# A Minibinder Against Ribosomal Protein bL9: A Study in Molecular Recognition

The target is the bacterial large ribosomal subunit protein bL9.

Target sequence: MKVILMADVKTLGRRGEVVEVSDGYARNFLYPQNLAVQATADALRRLKEQEAAAERRVKKGMKEAAKLAGALEGFELVLKEKVSESGKLYAAVTAKAIAKALKKAKFDIEDDMVELDPIKETGEREVTVNLPHGFEATIRVRIEAA

Starting binder sequence: MKKRYRKQVLEDRKTGRKFILYIPPDIEDPVAQLLLTRNIEIEAKSYGYEIVEVSEYPTSDDPDADFDSDDPTVRKLAKEIKEVLEEFR

In silico complex, binder last:
């Protein structure tokens, strides 16, 4: 009978391969240990459909992340904040504040995507934004006295 | 009584760094488990990870079902895997 391997089995093949085995070996060894499923026409069709759906979802997500990375790369974000006479900010600028400002500029950015230590002074910083699927962008954050 | 989690070890091909997913046992249909693993494999590949081990993990402990990590890339991948898992429930 044909089975689809759910794990690597040294004598048979690698995970995801369809292999021919005896009915007894499948029923008495592979199935009880959750090492394979029967390669029925329905199982193979569902696998192919789910693979195609997952690949489309990933491809779309990668395209969106790449587009966002390109739009963000080198983007200048200007924030005006209250400062003391020494030039220190009364409140540190956090990843949350930068993400909020980026959302206001129409970029779909979550707080945990912004990588920085809190900023306590005016000036310019390069800030990394981590995007899905391993994409990233570097923005320029300029903090000015209000 | 021990629960049969599915242990999936993922490895970053470039660095050799690994992390482990413990998939809860509430998805009992073997075909659904196969489809879920294939979806995880496709998602993980987009982050540079491969599944290098899939095994049964019987335990009376509650292994951390939260896909939490210090690595932002792993946290993002884990969040997407959690969403895929919910589609199979």
């Amino acid at each position: 009978m044909k089975v689809i391997l759910m794990a690597d089995v040294k004598t048979l093949g690698r995970r995801g391969e369809v292999v021919e085995v005896s009915d007894g070996y499948a029923r008495n060894f592979l199935y009880p240990q959750n090492l394979a499923v029967q390669a029925t026409a329905d199982a193979l069709r569902r696998l192919k459909e789910q693979e195609a759906a997952a690949e489309r979802r990933v491809k779309k997500g990668m395209k969106e992340a790449a587009k966002l990375a390109g739009a963000l790369e080198g983007f200048e974000l200007v924030l005006k904040e209250k400062v003391s006479e020494s030039g220190k900010l009364y409140a540190a600028v956090t990843a949350k504040a930068i993400a909020k400002a980026l959302k206001k500029a129409k970029f779909d950015i979550e707080d945990d995507m912004v990588e920085l230590d809190p900023i306590k002074e005016t000036g310019e910083r390069e800030v990394t934004v981590n995007l899905p699927h391993g994409f990233e962008a570097t923005i320029r954050v300029r903090i000015e006295a209000a | 009584m021990k629960k049969r989690y599915r242990k999936q070890v993922l490895e970053d091909r470039k660095t050799g760094r690994k992390f482990i997913l413990y998939i809860p046992p509430d998805i009992e249909d073997p075909v659904a488990q196969l489809l879920l693993t294939r979806n995880i494999e496709i998602e993980a590949k987009s982050y540079g990870y491969e599944i290098v081990e899939v095994s049964e993990y019987p335990t009376s402990d509650d292994p951390d079902a939260d896909f939490d990590s210090d690595d932002p890339t792993v946290r993002k991948l884990a969040k997407e895997i959690k969403e895929v898992l919910e589609e199979f429930r």

The structures below are computed models, and every effect on binding is likewise a computational prediction, not a measurement.

## 1. Lys76→Phe

Lys76 sat on the binder's second helix, where it formed a salt bridge with target Glu110 and lay against target Pro132. The swap exchanged its charged chain for an aromatic ring. The Lys76→Phe variant was predicted to leave this binder better able to bind the target, and it became the template.

Phe76 packed against target Met113, Asn130, Leu131 and Pro132. Nearby, binder Arg75 gained a hydrogen bond to the backbone of target Asp112, while binder Lys79 lost its salt bridge with Glu110. A nonpolar ring probably suits this largely nonpolar patch better than a lysine does.

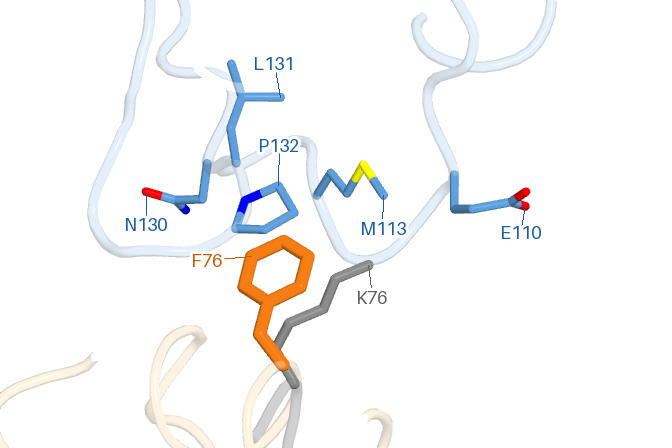
Close-up of Lys76→Phe, with the old side chain in gray, the new one in orange and target residues Glu110, Met113, Asn130, Leu131 and Pro132 in blue. Here and below, any dashes link polar atoms that lie close in one sampled model; some don't hold up in repeat predictions, and the text doesn't count them.

## 2. Gln33→Lys, Ser46→Gly, Ile51→Leu

Gln33, on the first helix, packed against target Met6 and hydrogen-bonded to target Asn34. Ser46, further along that helix, hydrogen-bonded to target His133. Ile51, on the third strand, packed on target Arg15 and held it with a backbone hydrogen bond. With all three swaps in place, target binding was predicted to be enhanced, and this variant became the template.

Lys33 made only marginal contact with Met6 and Asn34. Gly46 kept a hydrogen bond to His133, now through its own backbone, and Leu51 preserved both contacts with Arg15. Binder Arg6 and Leu34 gained packing on Met6, though binder Tyr47 lost a hydrogen bond to the His133 backbone. The gain cannot be assigned to any one swap.

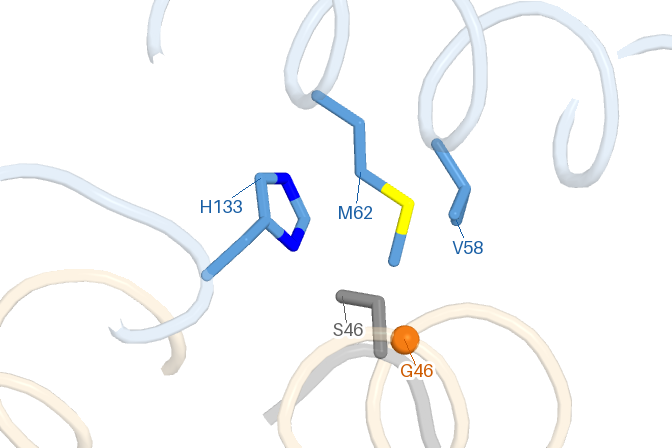
Close-up of Ser46→Gly, with target residues Val58, Met62 and His133.

## 3. Glu43→Trp

Glu43, on the first helix, formed a salt bridge with target Arg57 and packed on target Val58. Tryptophan offered a much larger, uncharged side chain. Binding with Glu43→Trp was predicted to worsen, so the template stayed as it was.

Trp43 still packed on Arg57 and Val58 and added target Ala54, but the salt bridge was gone. The wider contact did not bring a better prediction; the bulk of the indole may have been poorly accommodated here.

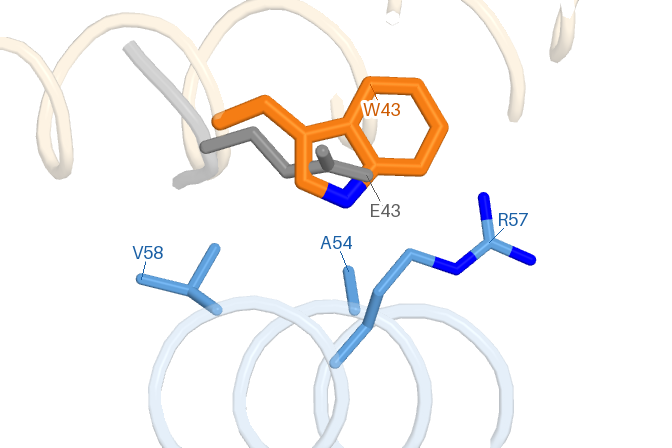
Close-up of Glu43→Trp, with target residues Ala54, Arg57 and Val58.

## 4. Arg6→Leu, Leu34→Phe, Asn39→Ser

Arg6, on the first strand, packed on target Met6, and its side chain hydrogen-bonded to the backbone of target Met6 and Asn34. On the first helix, Leu34 packed on target Ile4, Met6 and Leu47, while Asn39 hydrogen-bonded to target Gln50. Once these three swaps were made, the predicted interaction with the target was severely undermined, and the template was retained.

Leu6 had no steady target contact. Phe34 kept its predecessor's contacts and added target Gly16, and Ser39 kept the bond to Gln50. Binder Val54 and Glu56 lost their contacts with target Arg15 and Asn34. Leucine cannot replace arginine's hydrogen bonds, which may account for part of the decline.

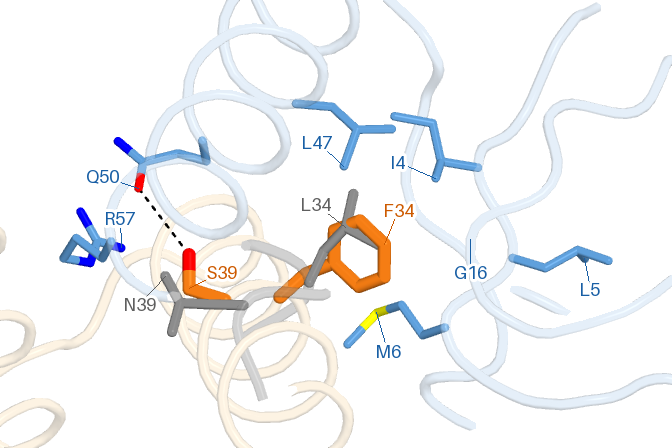
Close-up of Leu34→Phe and Asn39→Ser, with target residues Ile4, Leu5, Met6, Gly16, Leu47, Gln50 and Arg57.

## 5. Asn39→Ala, Thr73→Gln, Val84→Leu

Asn39 again began with its hydrogen bond to target Gln50. On the second helix, Thr73 had no steady target contact, and Val84 only brushed target Gln50 and Arg57. The variant carrying these three swaps was predicted to be about as able to bind the target as the template, which was not replaced.

Ala39 packed on Gln50 without the hydrogen bond. Gln73 reached the target, its side chain hydrogen-bonding to the backbone of Leu131, His133 and Gly134. Leu84 merely grazed Arg57. Elsewhere, binder Arg6 lost its bond to the Asn34 backbone and Glu43 its packing on Val58. Gains and losses may have roughly cancelled.

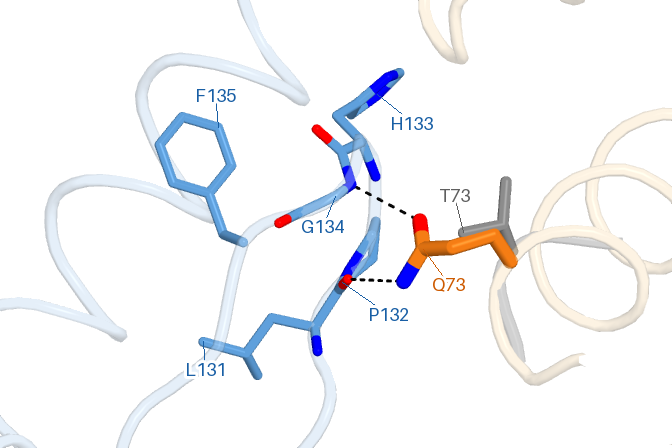
Close-up of Thr73→Gln, with target residues Leu131, Pro132, His133, Gly134 and Phe135.

## 6. Arg4→Lys, Leu51→Ile, Glu56→Gln

Arg4, on the first strand, lay at the fringe of target Pro32 and Gln33. Leu51 packed on target Arg15 and bonded to it through its backbone; Glu56, also on the third strand, packed on target Asn34 and hydrogen-bonded to it. With these swaps, predicted target binding was greatly diminished, and the template stood.

Neither Lys4 nor Gln56 kept a steady target contact, and Ile51 only grazed Arg15. Binder Tyr47 and Val54 also lost packing, on Pro132 and Arg15 respectively. Isoleucine had held Arg15 in the starting design, so its shape alone does not explain the loss.

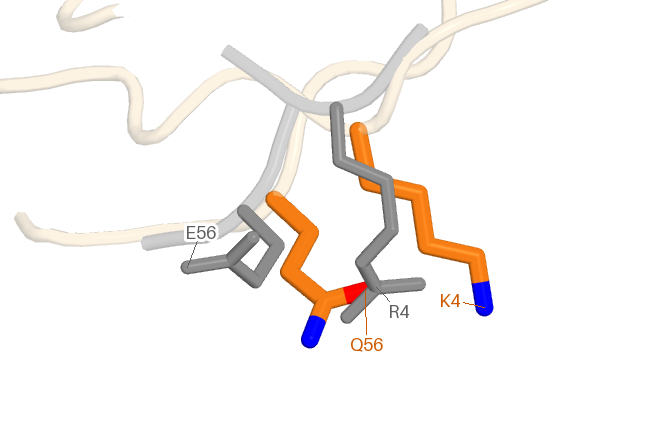
Close-up of Glu56→Gln and Arg4→Lys, with the old binder laid onto the new pose and no target residue close enough to be drawn.

## 7. Asn39→Ala, Glu43→Val, Thr73→Gln

This variant revisited two swaps from the fifth, again replacing the Asn39 hydrogen bond to target Gln50 and the idle Thr73. The third replaced Glu43, with its salt bridge to target Arg57 and packing on Val58, by a small nonpolar residue. Binding with this trio was predicted to improve, and the variant became the template.

Ala39 packed on Gln50, and Gln73 again hydrogen-bonded to the backbone of Leu131, His133 and Gly134. Val43 barely met Arg57 and Val58. Binder Asp29 gained a salt bridge with target Arg46, Val31 packed on the same arginine, and Lys33 packed on Met6. The fifth variant differed only in having Leu84 and retaining Glu43, so the better result may reflect Val43, the absence of Leu84, or both. The salt bridge from Glu43 was evidently dispensable in this setting.

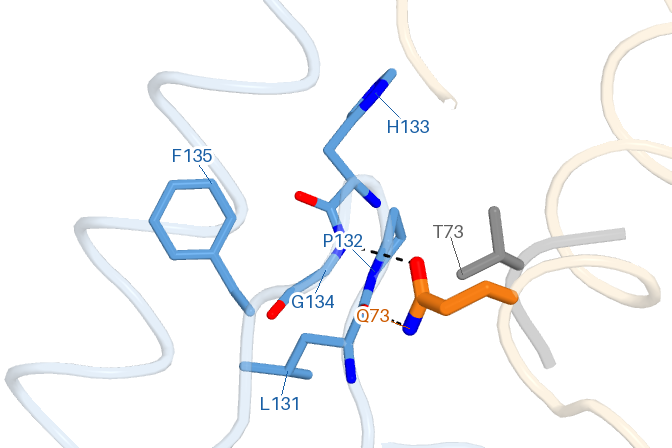
Close-up of Thr73→Gln, with target residues Leu131, Pro132, His133, Gly134 and Phe135.

## 8. Arg38→Tyr, Phe76→Tyr, Glu80→Tyr

Arg38, on the first helix, packed on target Leu47 and Glu51 and formed a salt bridge with Glu51. On the second helix, Phe76 covered target Met113, Asn130, Leu131 and Pro132, and Glu80 formed a salt bridge with target Arg57. Once all three became tyrosine, the predicted interaction with the target was severely undermined; the template was kept.

Tyr38 retained the packing but not the salt bridge. Tyr76 touched only Met113 and Pro132, and Tyr80 hydrogen-bonded to target Glu64 instead of pairing with Arg57. The loss of two charge pairs probably contributed, though the swaps were not separated.

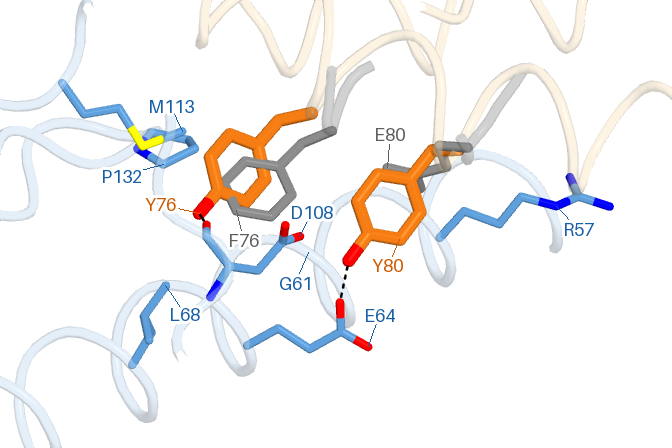
Close-up of Phe76→Tyr and Glu80→Tyr, with the old binder laid onto the new pose and target residues Arg57, Gly61, Glu64, Leu68, Asp108, Met113 and Pro132.

## 9. Leu51→Glu, Glu56→Gln, Glu83→Asp

Leu51 began with its packing and backbone bond at target Arg15, and Glu56 with its hydrogen bond and packing at target Asn34. Glu83, on the second helix, formed a salt bridge with target Arg57. This variant was predicted to leave the binder far less able to bind the target, and the template was unchanged.

Glu51 made no steady contact, despite the positive charge of nearby Arg15. Gln56 only skimmed target Met6, whereas Asp83 preserved its salt bridge. Binder Asp29 and Val31 also lost their contacts with Arg46. The failure of residues 51 and 56 to hold their partners is a plausible cause.

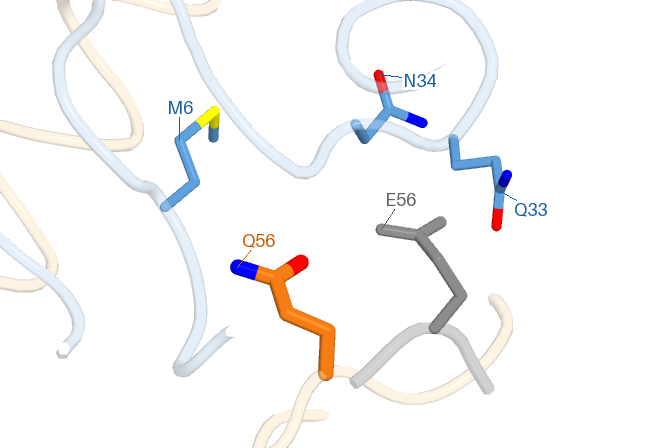
Close-up of Glu56→Gln, with target residues Met6, Gln33 and Asn34.

## 10. Pro30→Met, Arg38→Lys, Tyr47→Asp

Pro30, at the start of the first helix, lightly touched target Met6 and Val37. Arg38 packed on Leu47 and Glu51 and paired with the latter's charge, and Tyr47 packed on target Pro132 and His133. With these swaps, target binding was predicted to be greatly diminished, and the template remained.

The model did not place this variant reliably on the target, so no new contacts can be read from it. Aspartate lacks tyrosine's aromatic surface, a possible contributor, but the contacts cannot settle the cause.

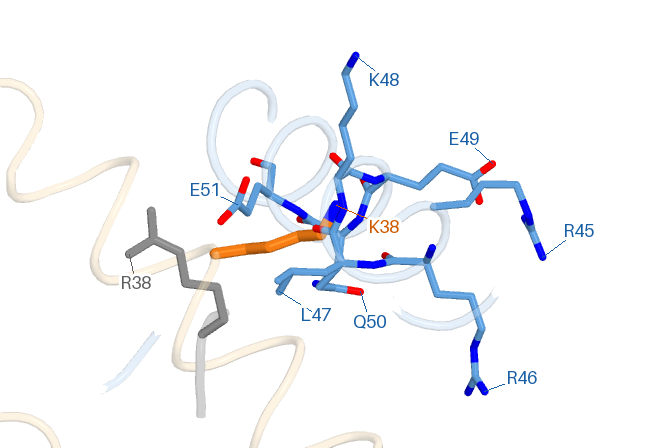
Close-up of Arg38→Lys, with the variant laid onto the earlier design's pose and target residues Arg45, Arg46, Leu47, Lys48, Glu49, Gln50 and Glu51.

## 11. Pro30→Ser, Ala39→Phe, Glu41→Leu

Pro30 made its light contacts with Met6 and Val37, and Ala39 packed on target Gln50. Glu41, also on the first helix, formed a salt bridge with target Arg15. Binding with these three swaps was predicted to worsen greatly, and the template was retained.

Ser30 just reached Val37. Phe39 spread over target Gln50, Ala53, Ala54 and Arg57, while Leu41 packed on Arg15 without pairing with its charge. Binder Leu51 lost its backbone bond to Arg15, and Asp29 its salt bridge with Arg46. Lost polar and charged contacts may have outweighed the added packing.

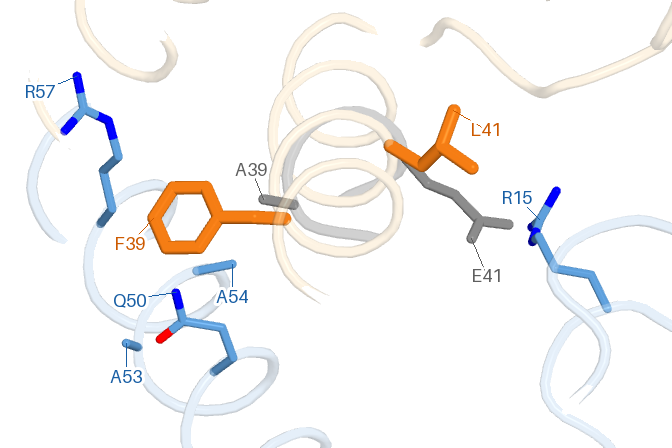
Close-up of Ala39→Phe and Glu41→Leu, with target residues Arg15, Gln50, Ala53, Ala54 and Arg57.

## 12. Leu34→Val, Glu41→Trp, Arg75→His

Leu34 packed on target Ile4 and Leu47, Glu41 held Arg15 by a salt bridge, and the Arg75 side chain hydrogen-bonded to the backbone of target Asp112. Once these were swapped, the predicted interaction with the target was severely undermined, leaving the template in place.

Val34 packed on Met6 instead of Ile4 and Leu47. Neither Trp41 nor His75 made a steady target contact. Valine's shorter side chain and the loss of two polar anchors are together a reasonable explanation, but their shares are unknown.

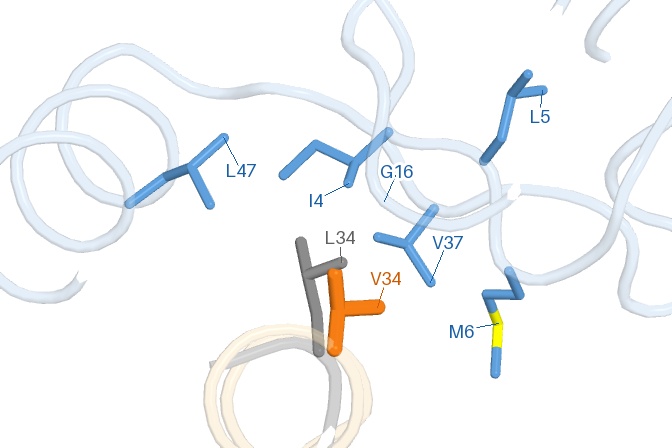
Close-up of Leu34→Val, with target residues Ile4, Leu5, Met6, Gly16, Val37 and Leu47.

## 13. Leu51→Tyr

Here Leu51 was swapped alone, starting from its packing and backbone hydrogen bond at target Arg15. The Leu51→Tyr variant was predicted to leave this binder less able to bind the target, and the template was kept.

Tyr51 packed on target Asp8 and Arg15, but the backbone bond disappeared. Binder Arg38 came close to Arg15, placing like charges together, and Lys33 lost its packing on Met6. The larger ring probably disturbed the strand's fit around Arg15.

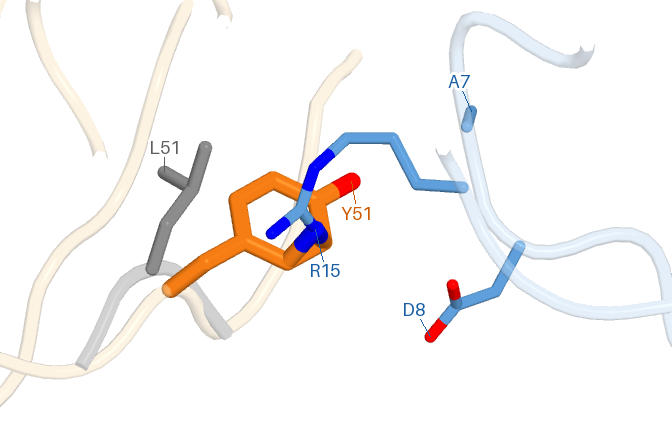
Close-up of Leu51→Tyr, with target residues Ala7, Asp8 and Arg15.

## 14. Pro30→Met, Leu34→Phe, Leu35→Pro

Pro30 lightly touched Met6 and Val37, Leu34 packed on Ile4 and Leu47, and neighboring Leu35 packed on target Arg46, Leu47 and Gln50. With all three swapped, target binding was predicted to be greatly diminished, so the template stood.

The binder shifted on the target. Met30 and Phe34 had no steady contact, and Pro35 only skimmed Gln50. Proline commonly disrupts helices, so its place within the first helix is a likely contributor.

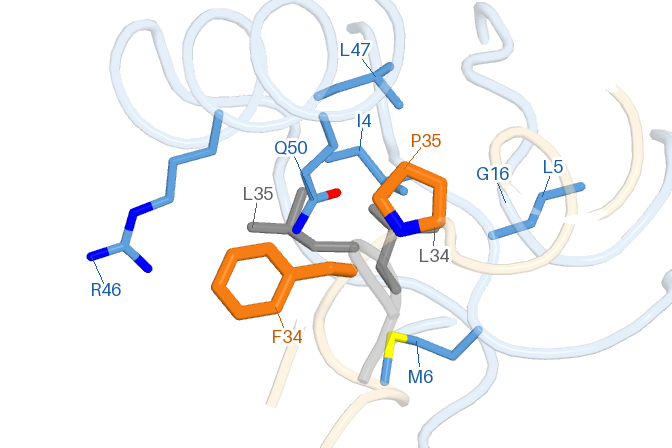
Close-up of Leu34→Phe and Leu35→Pro, with target residues Ile4, Leu5, Met6, Gly16, Arg46, Leu47 and Gln50.

## 15. Pro30→Ala, Glu56→Met, Glu80→Val

Pro30 made its slight contacts, Glu56 hydrogen-bonded to and packed on Asn34, and Glu80 formed its salt bridge with Arg57. Binding with these swaps was predicted to worsen, and the template was retained.

Ala30 kept the same slight contacts. Met56 packed on Asn34 without the hydrogen bond, and Val80 only grazed Arg57. Replacing two charged residues with nonpolar ones removed polar pairings, which probably contributed to the decline.

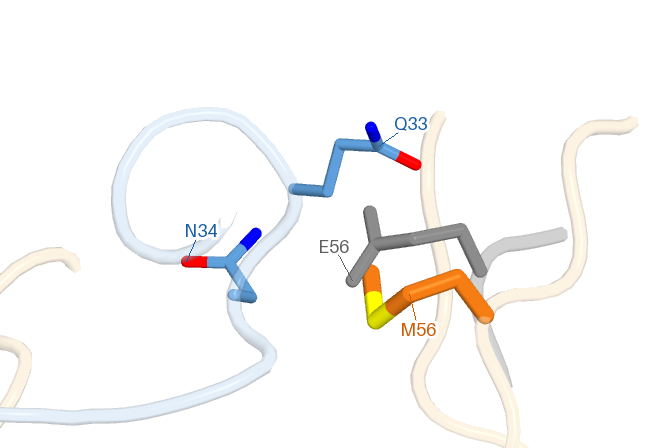
Close-up of Glu56→Met, with target residues Gln33 and Asn34.

## 16. Leu34→Ile, Glu41→Trp, Tyr47→His

Leu34 packed on Ile4 and Leu47, Glu41 paired with Arg15, and Tyr47 packed on Pro132 and His133. Once these swaps were made, the predicted interaction with the target was severely undermined, and the template stayed.

Ile34 packed on Ile4, Met6, Arg15 and Gly16, but no longer on Leu47. Trp41 grazed Arg15, and His47 kept only His133. Binder Arg6 now lay near Arg15. Without Glu41, that arginine's charge was left less well matched, a possible reason for the fall.

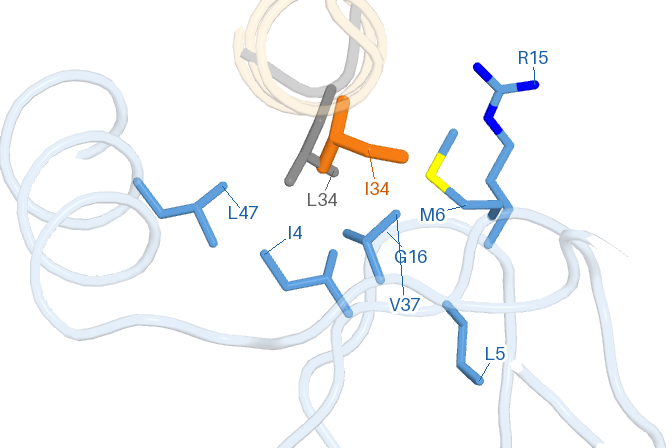
Close-up of Leu34→Ile, with target residues Ile4, Leu5, Met6, Arg15, Gly16, Val37 and Leu47.

## 17. Asp29→Pro, Arg38→His, Leu51→Asp

Asp29, in a loop, formed a salt bridge with target Arg46. Arg38 packed on Leu47 and Glu51 and paired with Glu51, while Leu51 held Arg15. This variant was predicted to leave the binder far less able to bind the target; the template was unchanged.

Pro29 made no steady contact, and His38 kept the packing but lost the salt bridge. Asp51 paired with target Arg14 rather than holding Arg15. One new charge pair probably could not compensate for the contacts lost.

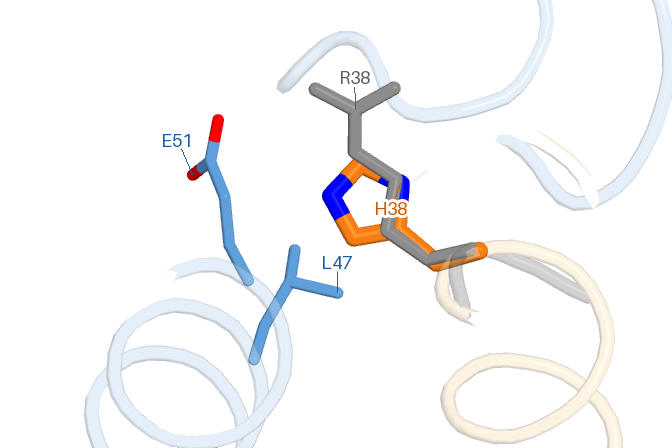
Close-up of Arg38→His, with target residues Leu47 and Glu51.

## 18. Leu35→Lys, Leu51→Tyr, Glu83→Asn

Leu35 packed on Arg46, Leu47 and Gln50, Leu51 held Arg15 by packing and a backbone bond, and Glu83 paired with Arg57. With these swaps, target binding was predicted to be greatly diminished, and the template was kept.

Lys35 touched the same three residues but brought its positive charge close to Arg46. Tyr51 packed on Arg15 without the backbone bond, Asn83 had no steady contact, and binder Glu80 lost its salt bridge with Arg57. Poorly matched charge is a likely contributor.

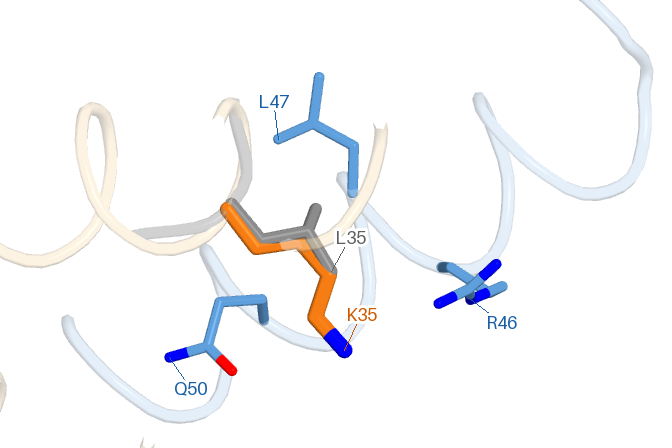
Close-up of Leu35→Lys, with target residues Arg46, Leu47 and Gln50.

## The final design

The seventh variant remained the best. It differed from the start by Gln33→Lys, Ala at 39, Val at 43, Gly at 46, Leu at 51, Gln at 73 and Phe at 76, and was predicted to bind far better than the starting design.

Final binder sequence: MKKRYRKQVLEDRKTGRKFILYIPPDIEDPVAKLLLTRAIEIVAKGYGYELVEVSEYPTSDDPDADFDSDDPQVRFLAKEIKEVLEEFR

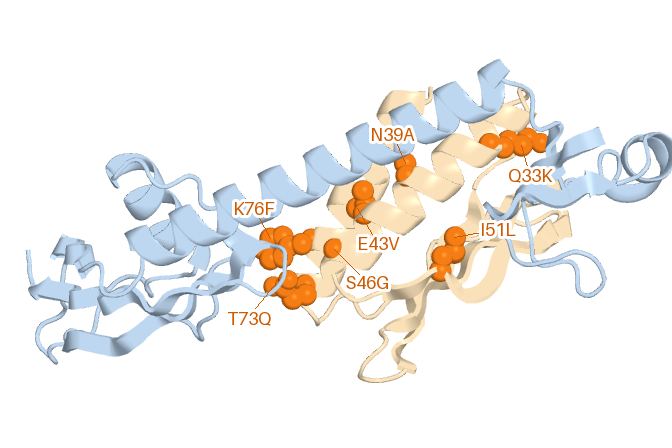
The whole final complex, with the target in pale blue, the binder in pale orange and the side chains that differ from the start as orange spheres.

## What this target wants from a binder

The predictions favor a first helix with a nonpolar face and charged residues beside it. Leucines at 34 and 35 covered target Ile4, Arg46, Leu47 and Gln50; every variant that changed either fared much worse, always alongside other swaps. Arg38 matched Glu51, and Glu41 matched Arg15. Replacements there also accompanied large declines, even when packing survived. At 39, small alanine was compatible with the best design. At 43, valine belonged to an improved trio, whereas tryptophan alone was predicted to be harmful.

On the third strand, the predictions favor leucine at 51, packed on Arg15 with its backbone bond intact. Tyrosine there was worse on its own, and acidic replacements appeared only in much poorer combinations. Glu56 is best kept for Asn34, though its swaps were never tested alone.

On the second helix, phenylalanine at 76 has the clearest support, since it was predicted to help by itself on the patch around Met113 and Pro132. Gln73 can reach the nearby backbone, and Arg75 that of Asp112. Glu80 and Glu83 supply negative charge for Arg57. The designs to avoid, on these predictions, put proline or positive charge at 35, give up the acidic partners of the target's arginines, or trade a fitted contact for bulk alone.